# A minibinder at the proline loop of a fungal enzyme

A tyrosine on a helix, beside a loop with three prolines in a row, marks this site on glutathione-specific gamma-glutamylcyclotransferase from Pucciniales. An 82-residue minibinder meets the site with its strands and its C-terminal tail.

Target sequence: MAIDRIFGYGSLIWKPPPFVTGRTPCYVKGYTRRFAQFSHDHRGTPENPGVVVTLVPNSEWLNLPGADEYPSRLVWGVMYTIDPNHAEEVHAYLDEREKDGYELMEVDVFVIKDGQEECYGKSSIYVGHTTNPSFCRPTKLEELASRIHKSIGPSGPNKEYLYHLKREVEALCPEANDPYLSDLEGLVKQLDQTSCSSALRD

Starting binder: MDKELAKKLEEILEYAYEKGIPFVSVYDKDGKQYTFNVKEEYEKIKSGSDDEVESLLEKIKKELGEDISLDDVEFMLHDYDF

Predicted complex (target, then binder):
Amino acid sequence: MAIDRIFGYGSLIWKPPPFVTGRTPCYVKGYTRRFAQFSHDHRGTPENPGVVVTLVPNSEWLNLPGADEYPSRLVWGVMYTIDPNHAEEVHAYLDEREKDGYELMEVDVFVIKDGQEECYGKSSIYVGHTTNPSFCRPTKLEELASRIHKSIGPSGPNKEYLYHLKREVEALCPEANDPYLSDLEGLVKQLDQTSCSSALRD
Amino acid sequence: MDKELAKKLEEILEYAYEKGIPFVSVYDKDGKQYTFNVKEEYEKIKSGSDDEVESLLEKIKKELGEDISLDDVEFMLHDYDF
């Protein structure tokens, strides 16, 4: 059987793949969700790229110079079940859209049921590699916020992607709160206030 | 009403084809969906059948309901990240 379960941790949370037959809020372990993928064509331009999330194995992230030390060990997202008759088409579509340095892997996914963790089986995920040309190495959070605040692409402002992602992750369940996303959102919103003040100084 | 939905469908199909988007889904308010291959449907229209947009619309109505209108559906162009 081809791939029939795919875990979404970024825009896939609110923009499902084609041919979906099921949607399950869940989480994975051993990975870190970070704004570490340049976006030259959706949330930015080649001249002024934005940044979107990728999923990086904890071992790779923790060894990067400048990597933050947020204590999260869980990545909340959504597992989609795909119609088996179209699973190869969906896999080909996702590979075509995301072949810049992503590796397709299989992991356990977990749900909270009656207050208890339950392994919900396996799912495919796309995991970023730190060696790909689109990888955005860690910087100070303020520098990342500045790029997100400034960048605009055909899909809209990069900051709107951040706000949407934070809102959708928080909507998954109370345990899904992500302090990294909250801090980043706060910094970007502060820049909105500063930009308005700067515009008035002339 | 069918004319408005048919026009929107044709607009989406042409846009998606020009952008190289492979699939579009149509969702109703209950989450029922119809998903179609953009290249396949666009090429049917261009091969000379004047009623191919209406044929696609009838497939959508068969799945989502005969009484759907433009206000009842949402279109998803599948062109995003993970």
């Amino acid at each position: 059987m081809a791939i029939d379960r795919i875990f979404g941790y970024g825009s896939l949370i609110w923009k499902p793949p084609p041919f979906v037959t099921g949607r399950t809020p869940c989480y994975v372990k051993g990975y870190t969700r970070r704004f570490a993928q340049f976006s030259h064509d959706h949330r930015g331009t080649p001249e002024n790229p934005g940044v979107v999330v990728t999923l990086v194995p904890n071992s790779e992230w923790l060894n990067l110079p400048g990597a933050d030390e947020y204590p999260s060990r869980l990545v909340w997202g959504v597992m989609y079940t795909i119609d088996p008759n179209h699973a190869e088409e969906v896999h080909a579509y996702l590979d075509e859209r995301e072949k810049d340095g992503y590796e397709l892997m299989e992991v356990d996914v977990f749900v909270i049921k009656d207050g208890q963790e339950e392994c919900y089986g396996k799912s495919s995920i796309y995991v970023g590699h730190t060696t790909n040309p689109s990888f955005c190495r860690p910087t100070k959070l303020e520098e990342l916020a500045s790029r997100i605040h400034k960048s605009i692409g055909p899909s809209g402002p990069n900051k709107e992607y951040l706000y949407h992602l934070k809102r959708e992750v928080e909507a998954l369940c109370p345990e899904a709160n992500d302090p990294y996303l909250s801090d980043l959102e706060g910094l970007v919103k502060q820049l909105d206030q500063t930009s308005c003040s700067s515009a008035l100084r002339d | 009403m069918d004319k408005e939905l048919a026009k929107k469908l044709e607009e989406i199909l042409e846009y998606a084809y020009e952008k190289g988007i492979p699939f579009v889904s149509v969702y109703d308010k209950d989450g029922k969906q119809y998903t179609f291959n953009v290249k396949e449907e666009y090429e049917k229209i261009k091969s000379g059948s004047d009623d191919e947009v209406e044929s696609l619309l009838e497939k959508i109505k068969k799945e989502l309901g005969e009484d759907i209108s433009l206000d009842d559906v949402e279109f998803m162009l599948h062109d995003y990240d993970f």

All structures and binding outcomes here come from prediction, and none has been measured. Each mutant is made from the best design so far, called the reference, and compared with it. Substitutions are always in the binder.

## The strands and the tail

Q: Is F23S tolerated without loss of predicted affinity?

A: No, affinity is predicted to fall. Binder Phe23, on the first strand, lies against the target's Pro18, Phe19, Glu89 and Tyr93, spanning the proline loop and the helix. With serine, no reliable binding pose emerges, probably because a small polar side chain cannot cover this largely nonpolar patch. The starting design remains the reference.

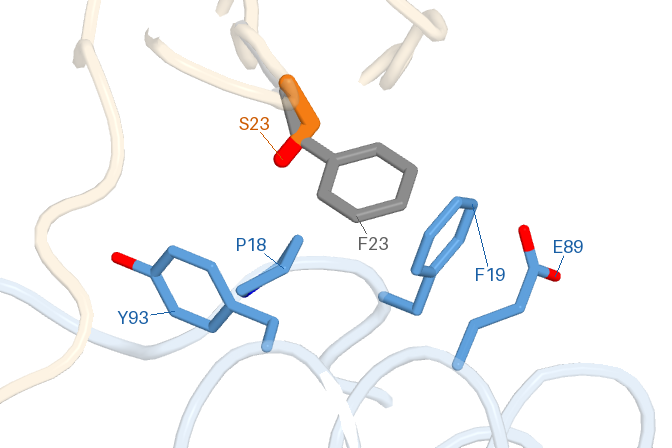
F23S laid onto the reference pose, with the old side chain gray, the new one orange, and target Pro18, Phe19, Glu89 and Tyr93 blue. Throughout, dashed lines are the polar contacts of just the one model drawn; the text counts only contacts that most of the models share.

Q: Is D81G expected to make the binder less effective at binding the target?

A: No, it is predicted to be far more effective. Asp81, in the binder's tail, rests against target Glu98, placing like charges together. Glycine removes that likely repulsion, and its backbone hydrogen-bonds to target Lys15. The pose shifts: binder Phe82 gives up a backbone bond to target Tyr9 and reaches Ser11, His42 and Arg43, while some packing on target Lys15 and Pro17 is lost. D81G is carried forward.

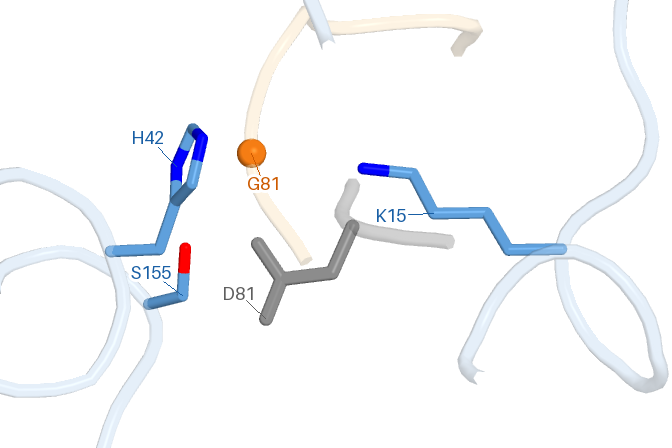
D81G, with the old binder laid onto the new pose, near target Lys15, His42 and Ser155.

Q: What is the expected binding outcome of N37Y with F82Y?

A: Likely comparable to the reference, which stays as it is. Binder Asn37, on the second strand, only grazes target Glu89, whereas tyrosine packs against target Phe19 and Glu89 and hydrogen-bonds to His86 and Glu89. Binder Tyr82 keeps target His42, Arg43 and Val52 but loses Ser11, Arg97 and Ser155. Gains at one position may offset losses at the other.

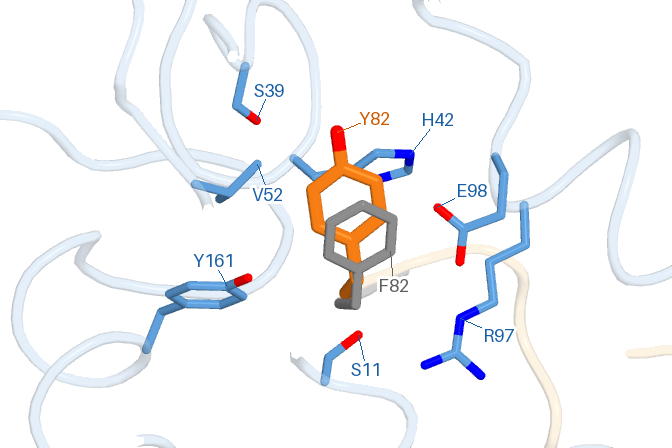
F82Y among target Ser11, His42, Val52, Arg97 and Glu98.

Q: Do T35Y and D79Q together leave the predicted affinity intact?

A: No, predicted affinity drops sharply, and neither is kept. Binder Thr35, on the second strand, sits against target Pro18 and Phe19, while Asp79 in the tail forms a salt bridge with target Lys15. The mutant cannot be placed on the target with confidence. Tyrosine may crowd the loop, and glutamine cannot form the salt bridge, but their effects are not separated.

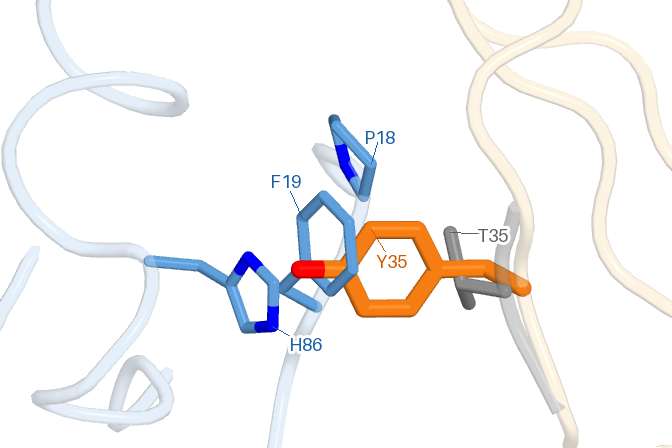
T35Y laid onto the reference pose beside target Pro18, Phe19 and His86.

Q: Is M76G a neutral change as far as modelled binding goes?

A: No, it is predicted to be highly detrimental. Binder Met76, on the third strand, covers target Pro16, and without its side chain no dependable pose is found. Glycine removes a nonpolar contact and may also loosen the strand leading into the tail. Met76 stays.

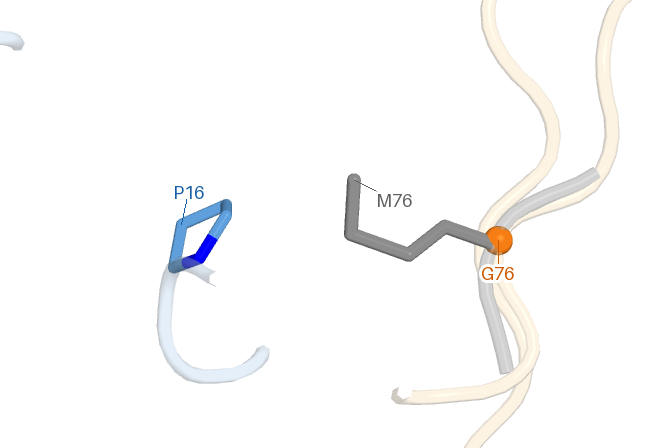
M76G laid onto the reference pose next to target Pro16.

Q: Is H78D with F82Y tolerated without loss of predicted affinity?

A: No, a large loss is predicted, and the pair is dropped. Binder His78 hydrogen-bonds to the backbone of target Pro16 and nestles against Pro18 and Tyr93, while binder Phe82 lies by target His42 and Val52. The mutant has no convincing pose. Since F82Y appears earlier in a tolerated pair, suspicion falls on aspartate, which has no ring and cannot donate a hydrogen bond to a backbone carbonyl.

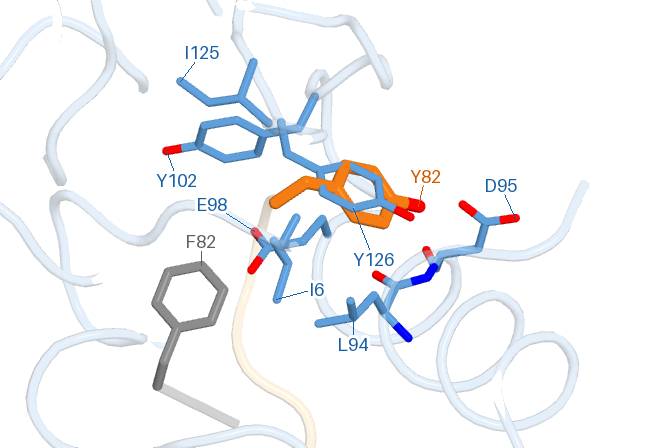
F82Y laid onto the reference pose, with target Leu94, Glu98, Tyr102 and Tyr126.

## The second strand and the tail's polar contacts

Q: Are T35S and D79N together expected to make the binder less effective?

A: No, the prediction is for more effective binding. Binder Ser35 keeps threonine's packing against target Pro18 and Phe19 and adds a hydrogen bond to the Phe19 backbone. Binder Asn79 trades the salt bridge with target Lys15 for a hydrogen bond. New packing also appears on target Pro17, Val20 and Tyr102. The smaller serine may let the strand settle closer, though neither substitution is tested alone. Both enter the reference.

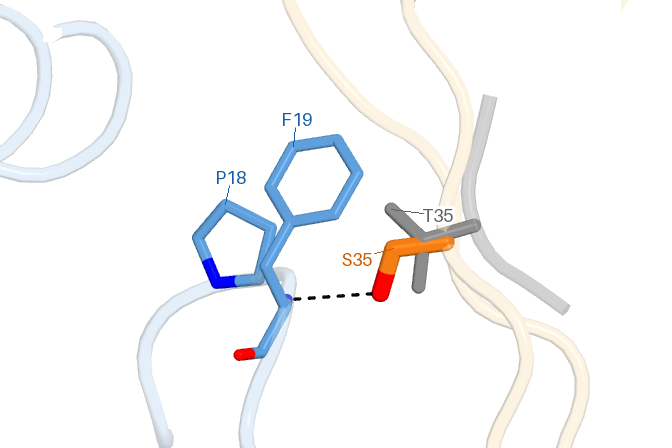
T35S beside target Pro18 and Phe19.

Q: How is N37L expected to bind relative to the reference?

A: Likely much worse, so Asn37 stays. Asparagine hardly reaches target Glu89, whereas leucine packs against target Phe19. Elsewhere, binder Pro22 loses target Tyr93 and binder Phe82 loses target Tyr102, although a like-charge pairing of binder Glu40 with target Glu89 also disappears. These mixed changes do not readily explain so large a decline.

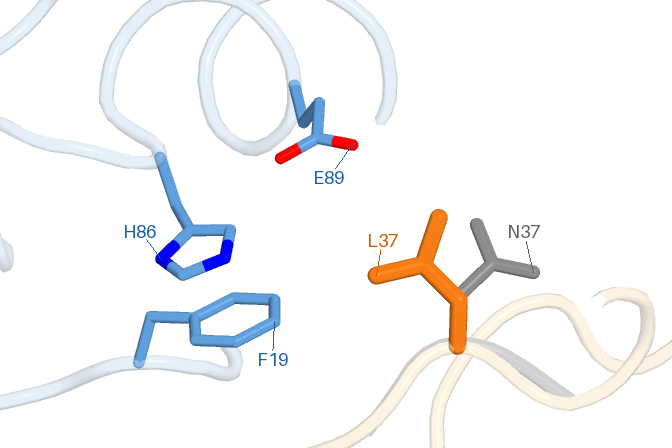
N37L near target Phe19, His86 and Glu89.

Q: Does N79G with F82D leave the computed affinity intact?

A: Yes, computed affinity is about the same, and the reference is unchanged. Binder Gly79 reaches target Lys15 through its backbone in place of asparagine's side chain. Binder Asp82 gives up the ring's packing on target Ser11, Val52, Arg97, Glu98 and Tyr102, but keeps His42 and Tyr161 and forms a salt bridge with Arg43. The charge pair plausibly makes up for the lost packing.

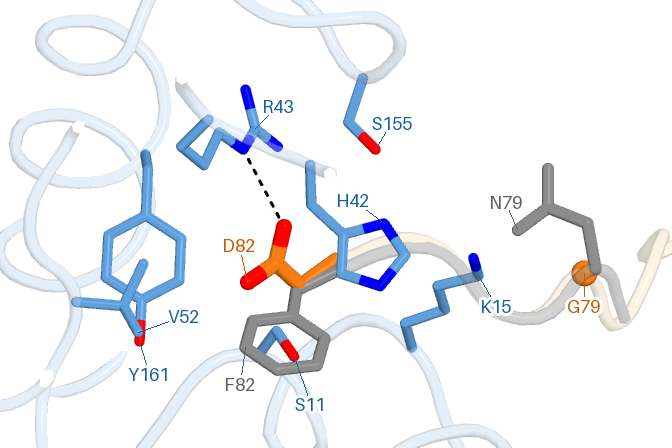
F82D and N79G with target Lys15, His42, Arg43 and Tyr161.

Q: Is F23L with S35W a neutral change for predicted binding?

A: No, it is expected to be very detrimental and is not kept. Binder Phe23 and Ser35 both touch target Pro18 and Phe19, and the mutant finds no well-defined position on the target. Leucine lacks the flat aromatic face, while tryptophan replaces a small hydrogen-bonding hydroxyl with a bulky ring system. Either could be responsible.

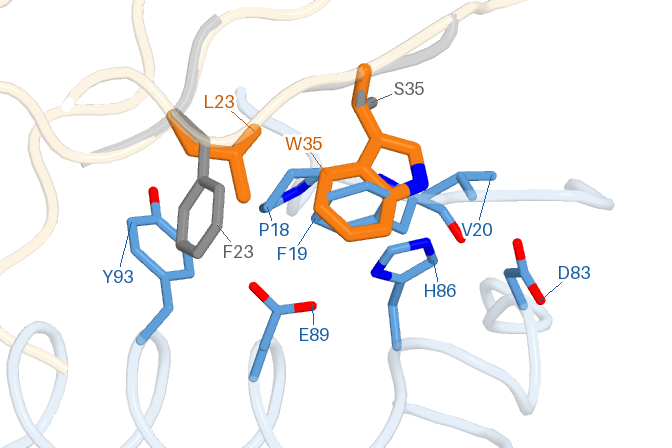
F23L and S35W laid onto the reference pose, with target Pro18, Phe19, Val20, Glu89 and Tyr93.

Q: Is G81N tolerated without loss of modelled affinity?

A: Yes, modelled affinity is essentially unchanged, and the reference keeps glycine. Binder Asn81 retains the backbone bond to target Lys15 and adds packing and a hydrogen bond to His42, while binder Phe82 loses target Tyr102 and Tyr161. A side chain of aspartate's size evidently fits, which suggests that the trouble with Asp81 is its charge.

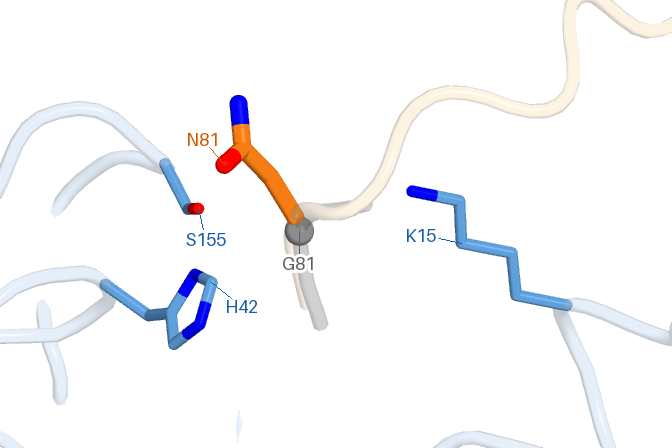
G81N near target Lys15, His42 and Ser155.

## Between the target's prolines and Tyr93

Q: Is F23V with H78R predicted to render the binder less effective?

A: Yes, far less effective in the prediction, so both are discarded. Binder Phe23 and His78 each set a ring against target Pro18 and Tyr93, and with both replaced no trustworthy pose remains. Valine may be too short for the patch and arginine too long and flexible, but the pair does not show which matters more.

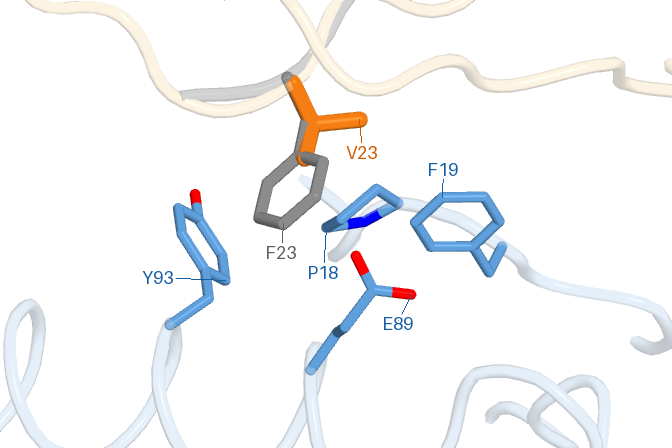
F23V laid onto the reference pose among target Pro18, Phe19, Glu89 and Tyr93.

Q: What binding outcome is expected for H78V?

A: Likely severely impaired relative to the reference. Histidine bonds to the backbone of target Pro16 and lies against Pro17, Pro18 and Tyr93; valine touches target Glu96 instead. In the shifted pose, binder Met76 and Asn79 lose their contacts, and a new salt bridge from binder Glu74 to target Lys15 does not compensate. His78 stays, apparently holding the pose through a ring that both packs and hydrogen-bonds.

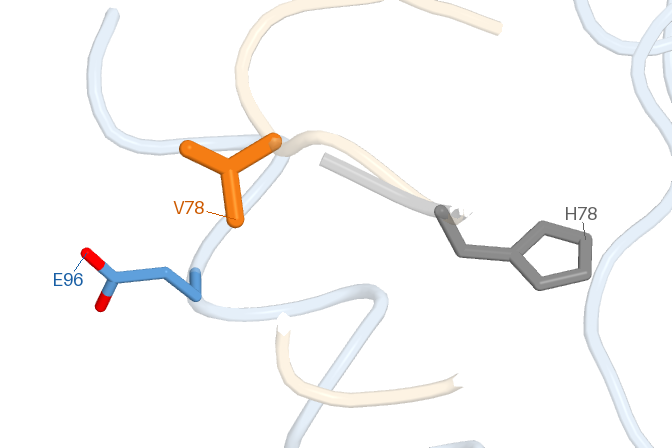
H78V, with the old binder laid onto the new pose, beside target Glu96.

## The tail and its neighbours along the target helix

Q: Does E52A with F82H leave the predicted affinity as it is?

A: No, predicted affinity actually increases. Binder His82 packs less widely than phenylalanine, but keeps target His42, Arg43 and Glu98 and adds hydrogen bonds to Glu98 and the Arg97 backbone. A polar ring seems to suit these charged surroundings. Binder position 52, on the third helix, has no lasting target contact before or after, though an indirect contribution cannot be excluded. Both substitutions are carried forward.

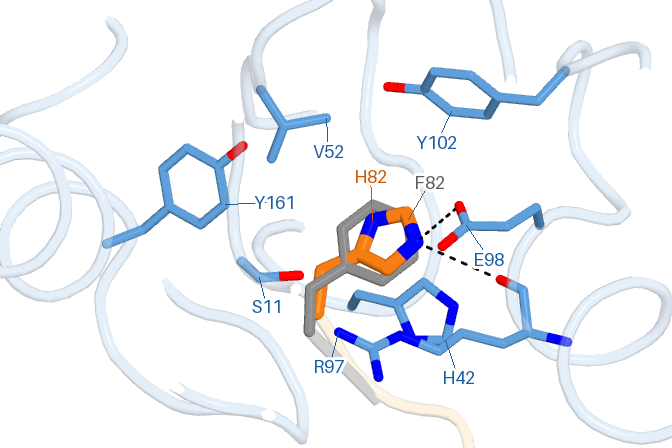
F82H among target His42, Val52, Arg97, Glu98 and Tyr102.

Q: Is N79G with G81S neutral as far as computed binding goes?

A: Yes, it is predicted to be neutral, and the reference stands. Binder residue 79 now holds target Tyr93 through its backbone alone, which glycine can also do. Binder Ser81, like glycine, only brushes target Lys15, His42, Arg97 and Ser155. Binder His82 gains contacts with target Lys15 and Tyr102, without evident benefit.

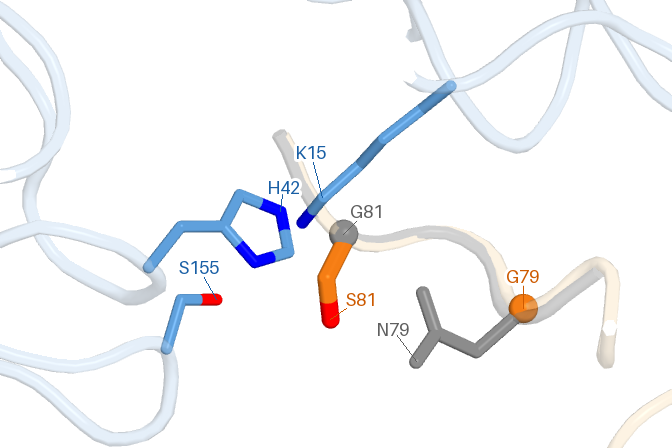
G81S and N79G with target Lys15, His42 and Ser155.

Q: Is N79F with Y80I tolerated without loss of expected affinity?

A: No, affinity is expected to decline, and the pair is not adopted. Binder Phe79 keeps the backbone bond to target Tyr93, and Ile80, like tyrosine, lies against target Tyr93, Glu96 and Arg97. Binder His82 loses its bond to the target's Arg97 backbone, but the tail gains other contacts with Lys15, Arg97 and Tyr102. The contacts offer no clear explanation.

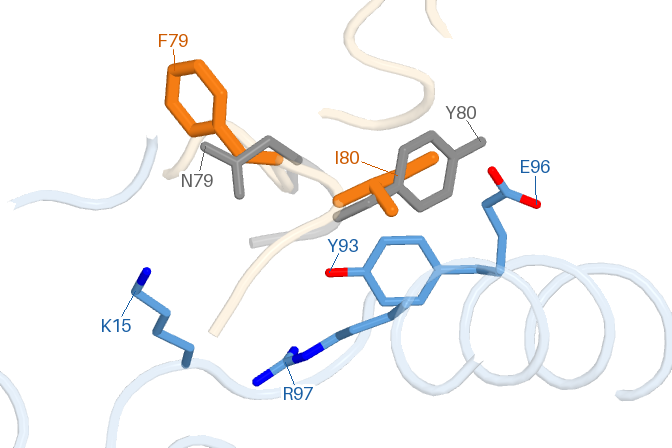
Y80I and N79F with target Lys15, Tyr93, Glu96 and Arg97.

Q: Is F23M with H78F expected to make the binder less effective?

A: Yes, it is predicted to be much less effective, and the reference is retained. The contacts of binder Phe23 and His78 with the target's prolines and Tyr93 give way to an uncertain pose. Methionine is nonpolar but has no ring, and phenylalanine has a ring but cannot make histidine's hydrogen bond. Hydrophobicity alone seems insufficient for this pair of positions.

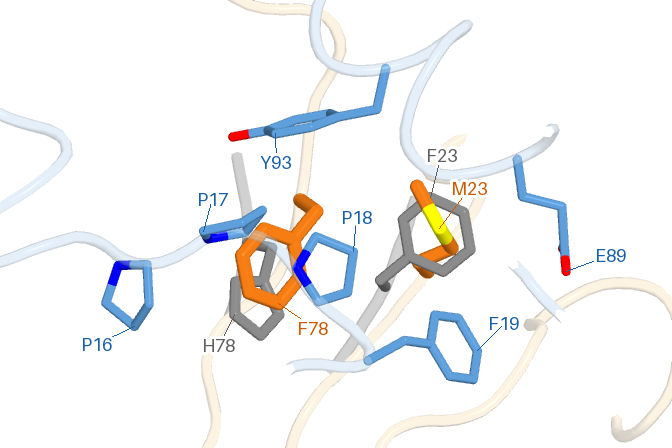
F23M and H78F laid onto the reference pose, with target Pro16, Pro17, Pro18, Phe19 and Tyr93.

## The whole interface

The best design overall carries T35S, E52A, D79N, D81G and F82H. Its interface is modelled with confidence, and it is predicted to bind far better than the starting design.

Final binder: MDKELAKKLEEILEYAYEKGIPFVSVYDKDGKQYSFNVKEEYEKIKSGSDDAVESLLEKIKKELGEDISLDDVEFMLHNYGH

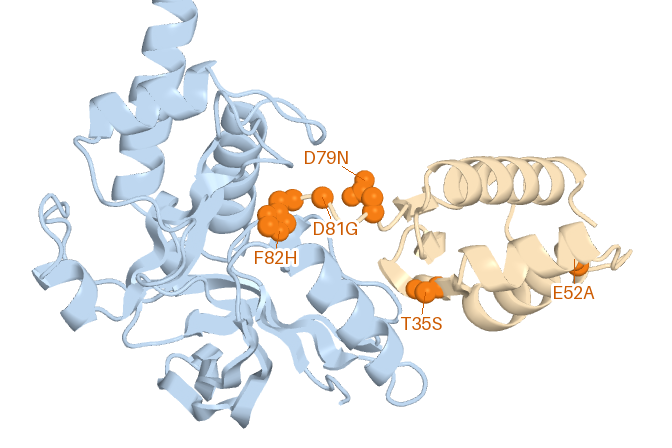
The final complex, with the target pale blue, the binder pale orange, and side chains that differ from the start as orange spheres.

The predictions favor a binder that covers the target's proline loop and Tyr93 with an aromatic ring at position 23, a nonpolar methionine at 76 and a hydrogen-bonding histidine at 78. Every mutant that alters one of these fares worse. At binder position 35 they favor a small hydroxyl side chain against target Pro18 and Phe19. Large aromatics there occur only in poorly performing pairs, and leucine at binder position 37 is also best avoided.

The binder's tail allows more variety. Position 79 works largely through its backbone, and position 81 accepts glycine, serine or asparagine, but should not present a negative charge to target Glu98. Phenylalanine at 79 combined with isoleucine at 80 is disfavored. Position 82 accommodates several side chains, with the best design offering a histidine that hydrogen-bonds to the target's Glu98 and Arg97 backbone.